The target is an ArsR family transcriptional regulator from Natrialbaceae, possibly a single domain of it: MPEQQPSDLEDHPPSTKLVYKVLEYADEPLTQAEIKTEAQLTQRTVYNALGDLQEIDLVESRPYTDDLRKRLYSLK

The starting binder is a nanobody (VHH): QVQLQESGGGLVQPGGSLRLSCAASGSTDNIMYMGWYRQAPGKQREQVATIDMFGNTDYADSVKGRFTISRDNAKNTVYLQMNSLKPEDTAVYYCNALWVDDGDEEQDSWGQGTQVTVSS

Residues are numbered sequentially along each chain, not by an antibody scheme. The site spans the target's helical residues Q32, K36, Q43, R44, Y47, G51 and Q54, strand residues S61, P63, R71 and Y73, and loop residues T42, D67, L68 and R69. The binder reaches it with all three CDR loops and part of its framework. Every structure and change in binding described here comes from computation, not measurement.

## Round 1: D52Y

D52Y — predicted effect: strongly unfavorable for binding. In the binder's CDR2, D52 only grazes the target's Y47 and R71. With tyrosine there, the complex cannot be modelled reliably, so the new contacts are unknown. The ring may be too bulky, or the acid may be useful near R71. The starting design remains the running best.

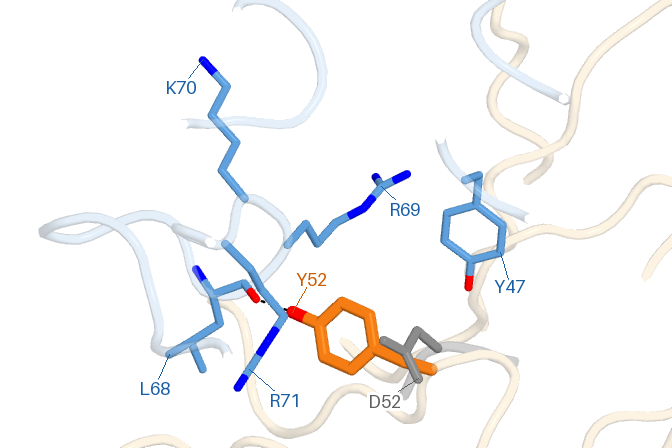
D52Y near the target's Y47, R69 and R71, with the old side chain gray, the new one orange and target residues blue. Dashes in these pictures mark polar contacts in a single prediction; the discussion ignores those that don't recur across predictions.

## Round 2: N56Q

Computed for N56Q: weaker binding to the target. The binder's N56, also in CDR2, hydrogen-bonds to the target's Q54 and rests against R71. Glutamine keeps the amide but adds a carbon, and no trustworthy placement of the variant emerges. Perhaps the extra reach misaligns the amide. N56 stays.

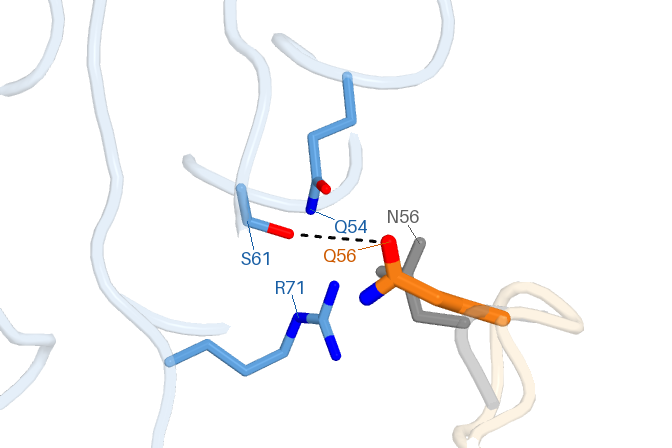
N56Q with the target's Q54, S61 and R71.

## Round 3: I31M

The I31M variant versus the running best: the variant is predicted to bind more weakly. I31 in CDR1 just brushes the target's Y47, and methionine finds no lasting contact. In the binder's CDR3, V100 gains contact with the target's Q43 while L98 loses touch with R69. These shifts do not clearly explain the result, and I31 is kept.

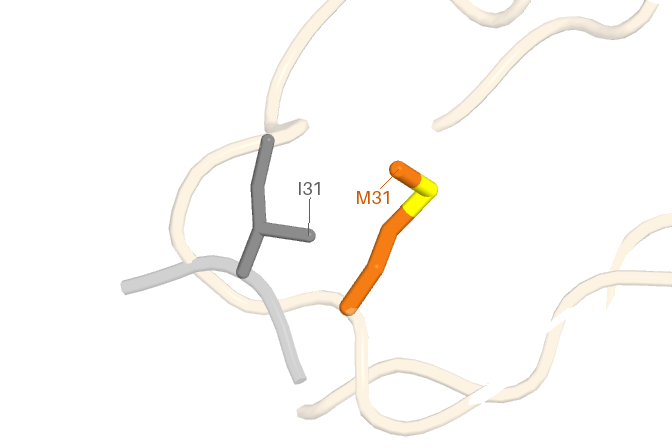
I31M, with no target residue close enough to be drawn.

## Round 4: M53G

Predicted binding affinity following M53G turns out higher. M53 in CDR2 lies against the target's Y47 and hydrogen-bonds to it through the backbone. Glycine gives up the side-chain contact but keeps that bond. The binder's V100 now meets the target's Q43, while E106 lets go of Q43 and N56 loses its bond to the target's Q54. The contacts alone do not account for the gain, though glycine may let the loop turn with less strain. M53G joins the running best.

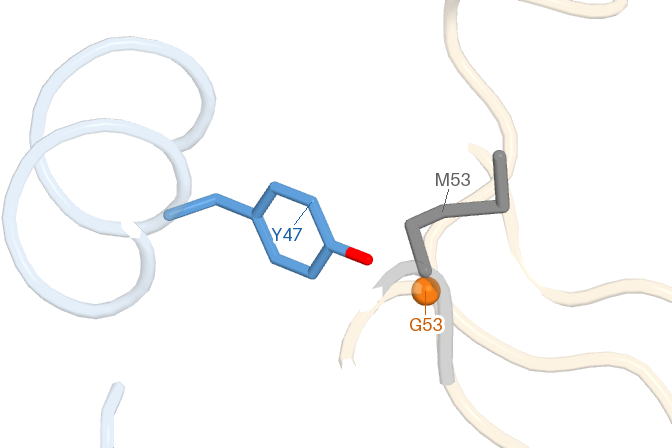
M53G beside the target's Y47.

## Round 5: D104V

D104V — predicted effect: highly unfavorable for binding. D104 in CDR3 forms a salt bridge with the target's K36, nestles against T42 and Q43, and hydrogen-bonds to the Q43 backbone. The variant yields no dependable model of the complex. Valine can neither pair with a lysine nor hydrogen-bond through its side chain, so the edit probably removes an anchor. D104 stays.

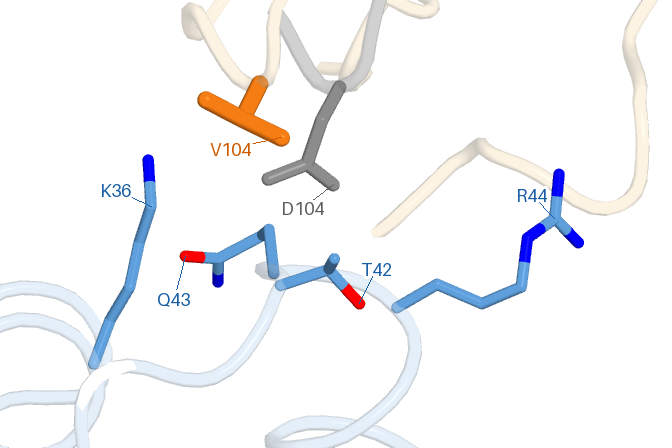
D104V with the target's K36, T42, Q43 and R44.

## Round 6: L98R

Computed for L98R: weaker binding to the target. L98 in CDR3 lies against the target's R69, and arginine puts a second positive charge close to it. The binder's N56 regains its bond to the target's Q54, but framework Q47 loses its bond to D67, and T50 in CDR2 slips off R69. Charge repulsion is the likely cause, and L98 is retained.

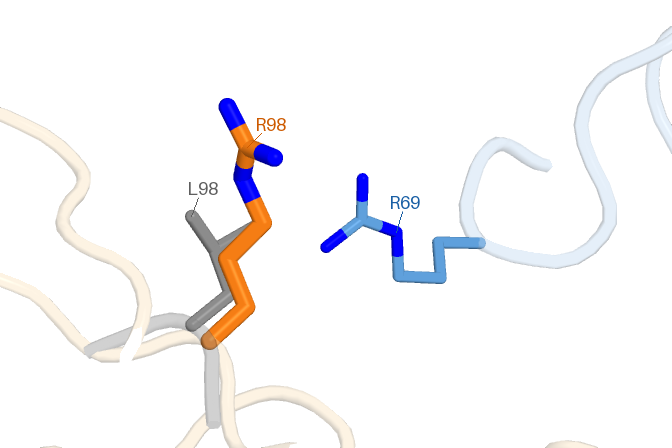
L98R next to the target's R69.

## Round 7: Y33K

The Y33K variant versus the running best: the variant is predicted to bind far more weakly. Y33 in CDR1 leans on the target's R69 and hydrogen-bonds to its backbone. With lysine, the binder's position is too uncertain to read contacts from. A positive charge beside R69 is again a plausible problem. The edit is dropped.

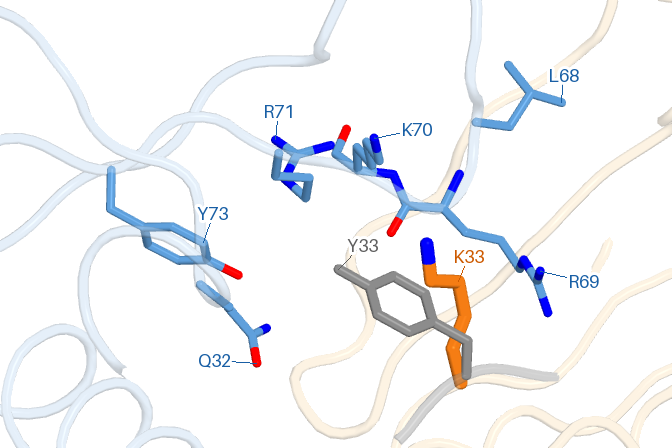
Y33K, with the variant laid onto the earlier design's pose, near the target's L68, R69 and R71.

## Round 8: Y33H

Predicted affinity following Y33H turns out lower. Histidine preserves both the contact with the target's R69 and the bond to its backbone, but the surroundings change. The binder's D52, N56 and E106 gain polar links to the target's R71, Q54 and Q43, respectively. Meanwhile, framework Y37 loses its bond to R69, and framework Q47 loses its bonds to D67 and the L68 backbone. The framework's hold on this target loop may matter more than those gains. Y33 remains for this round.

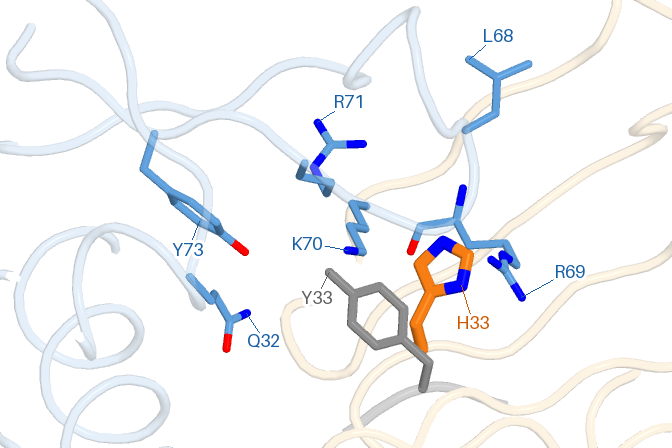
Y33H with the target's L68, R69 and R71.

## Round 9: Y33L

Y33L — predicted effect: strongly favorable for binding. Leucine still sits against the target's R69 but cannot make tyrosine's bond to its backbone. The binder's N56 recovers its bond to the target's Q54, and T50 loses contact with R69.

Histidine keeps the backbone bond and fares worse, while leucine abandons it and fares much better, so that bond appears dispensable. Together with the lysine result, this suggests that a compact, nonpolar side chain best suits the spot, perhaps by fitting along the arginine's hydrocarbon stem. Y33L is carried forward with M53G.

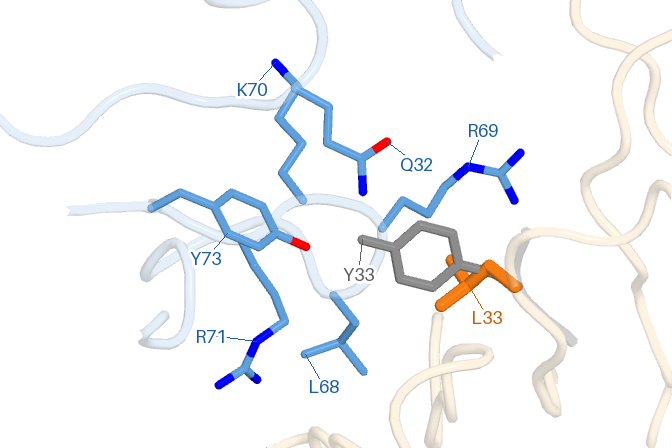
Y33L with the target's L68, R69 and R71.

## Round 10: D58F

Computed for D58F: much weaker binding to the target. D58 in CDR2 touches the target's P63 and L68 and forms a salt bridge with R71. Phenylalanine keeps only the L68 contact. The binder's E106 re-engages the target's Q43, but Q47 loses its bond to D67, and T50 comes away from L68 altogether. Either the lost charge or the added bulk could be responsible. The running best is unchanged.

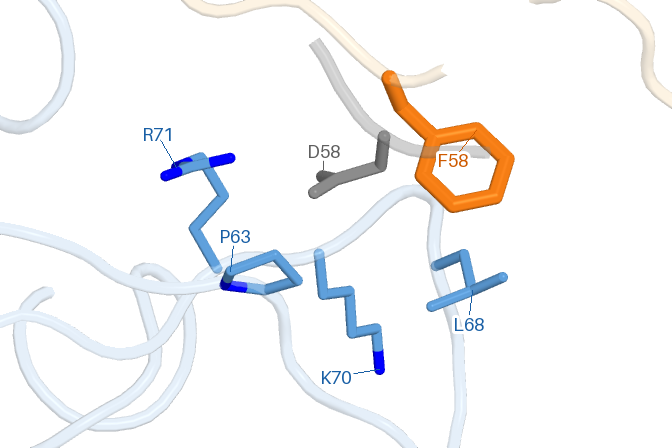
D58F with the target's P63, L68 and R71.

## Round 11: D58Y

The D58Y variant versus the running best: the variant is expected to bind much more weakly. Tyrosine likewise touches only the target's L68, giving up P63 and the bridge to R71. The binder's N56 finds a hydrogen bond to the target's S61, but Q47 loses its bonds to D67 and the L68 backbone, and T50 loses its own bond to that backbone. Both rings seem to pry the binder off this loop. The edit is set aside.

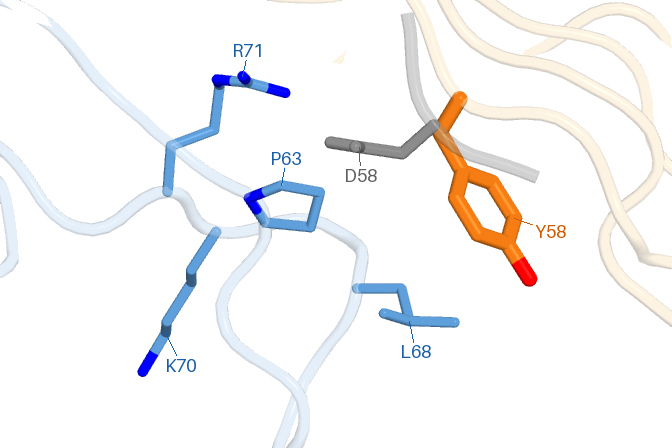
D58Y with the target's P63, L68 and R71.

## Round 12: D58A

Modelled affinity following D58A turns out higher. Alanine also forfeits the salt bridge, yet stays in touch with the target's P63 and L68. The backbone of the binder's neighboring T57 now hydrogen-bonds to the target's R71, and E106 bonds to Q43. The binder's F54 sheds contacts with the target's L50 and Q54.

Because the bridge can go, bulk is the likelier reason the rings fare badly. A small side chain may let the binder's backbone approach R71 directly. D58A enters the running best.

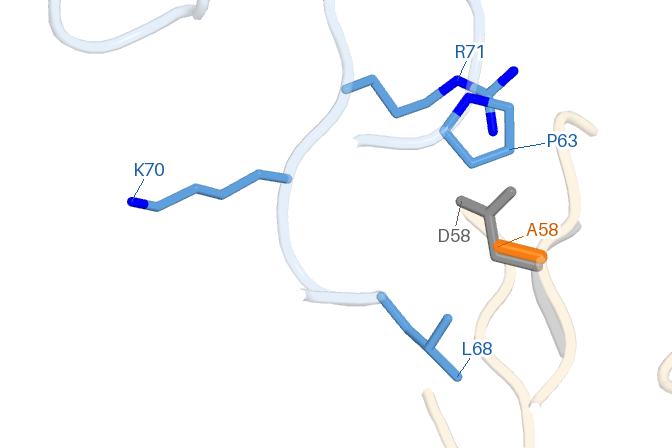
D58A with the target's P63, L68 and R71.

## Round 13: F54M

F54M — predicted effect: about neutral for binding. F54 in CDR2 covers the target's Y47 and G51. Methionine keeps both, extends to the target's L50 and Q54, and adds a backbone hydrogen bond to Q54. The wider reach brings no clear benefit, possibly because a flexible chain costs more to hold still than a ring. F54 stays.

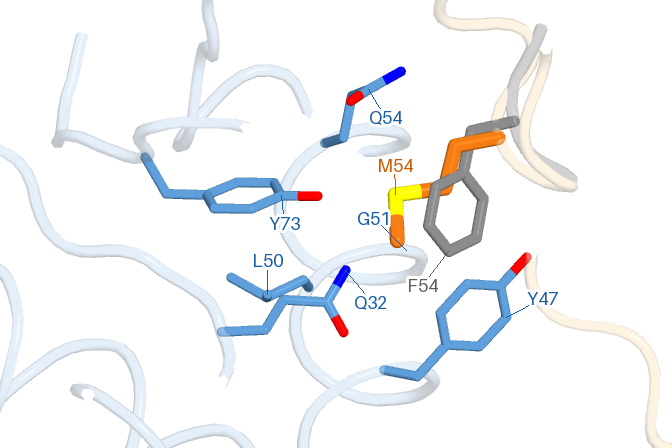
F54M with the target's Y47, L50, G51 and Q54.

## Round 14: F54Y

Computed for F54Y: essentially unaltered binding to the target. Tyrosine covers the target's Y47 and G51 as phenylalanine does and adds a hydrogen bond to the Y47 backbone. Such a bond may only repay the cost of taking the hydroxyl out of water. The running best keeps F54.

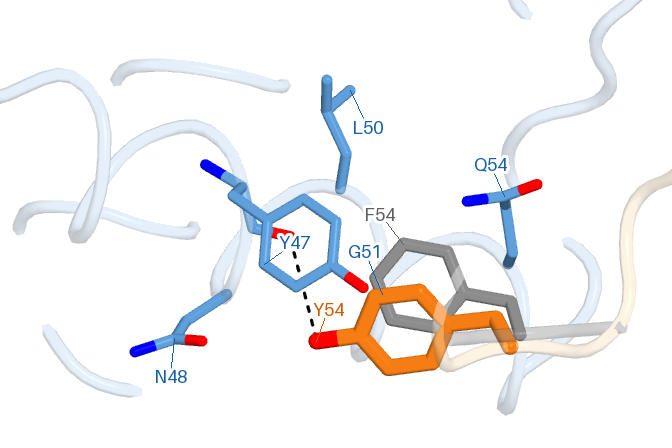
F54Y with the target's Y47, N48 and G51.

## Round 15: N30A

The N30A variant versus the running best: they are predicted to bind about equally. N30 in CDR1 hydrogen-bonds to the target's R44, whereas alanine scarcely reaches it. That bond apparently contributes little, perhaps because water can satisfy both partners as well. The edit is not adopted.

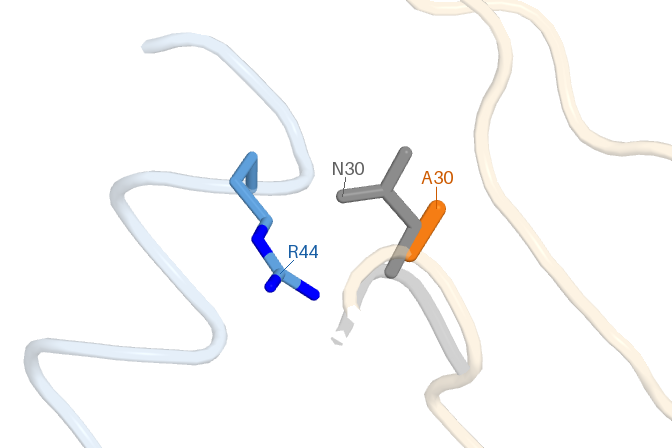
N30A beside the target's R44.

## Round 16: A58L

Predicted affinity following A58L turns out lower. At this CDR2 position, leucine touches the target's P63 and L68 just as alanine does, but the binder's T57 loses its backbone bond to R71. The larger side chain probably holds the backbone away, in keeping with the results for the two rings. A58 stays.

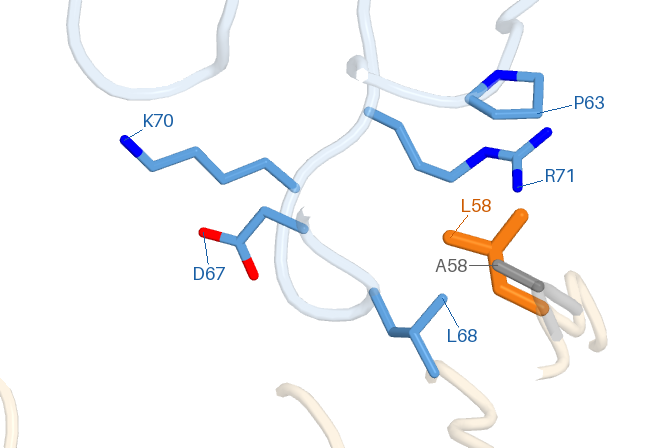
A58L with the target's P63, L68 and R71.

## The resulting design

The overall best design carries Y33L, M53G and D58A. Its interface is modelled with confidence, and it is predicted to bind far better than the start.

Its sequence is: QVQLQESGGGLVQPGGSLRLSCAASGSTDNIMLMGWYRQAPGKQREQVATIDGFGNTAYADSVKGRFTISRDNAKNTVYLQMNSLKPEDTAVYYCNALWVDDGDEEQDSWGQGTQVTVSS

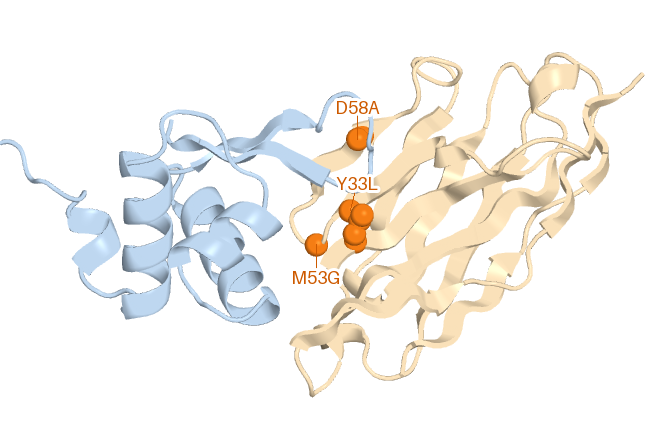
The whole final complex, with the target pale blue, the binder pale orange and the side chains that differ from the start as orange spheres.

## What this target wants

The predictions favor a close fit around the target's D67, L68, R69 and R71. The binder's Y37, N96 and D108 give R69 polar and acidic partners, while its Q47 and T50 hydrogen-bond to the same loop. These positions are not edited here, so their importance is inferred from contacts. Beside them, the preferred side chains are a nonpolar leucine at binder position 33 and a small alanine at 58.

On the helical side, the binder's M32, G53 and F54 meet the target's Y47. Glycine is favored over methionine at 53, while phenylalanine, tyrosine and methionine serve about equally at 54. The predictions also favor keeping an acid at binder position 104, facing the target's K36, and asparagine at 56, between the target's Q54 and R71. Binder position 30 tolerates alanine.

The edits to avoid are a positive charge at binder position 33 or 98, histidine at 33, bulky side chains at 58, tyrosine at 52 and methionine at 31. Against this target, an extra hydrogen bond or salt bridge does not guarantee a predicted gain, and every edit carried forward makes a side chain smaller.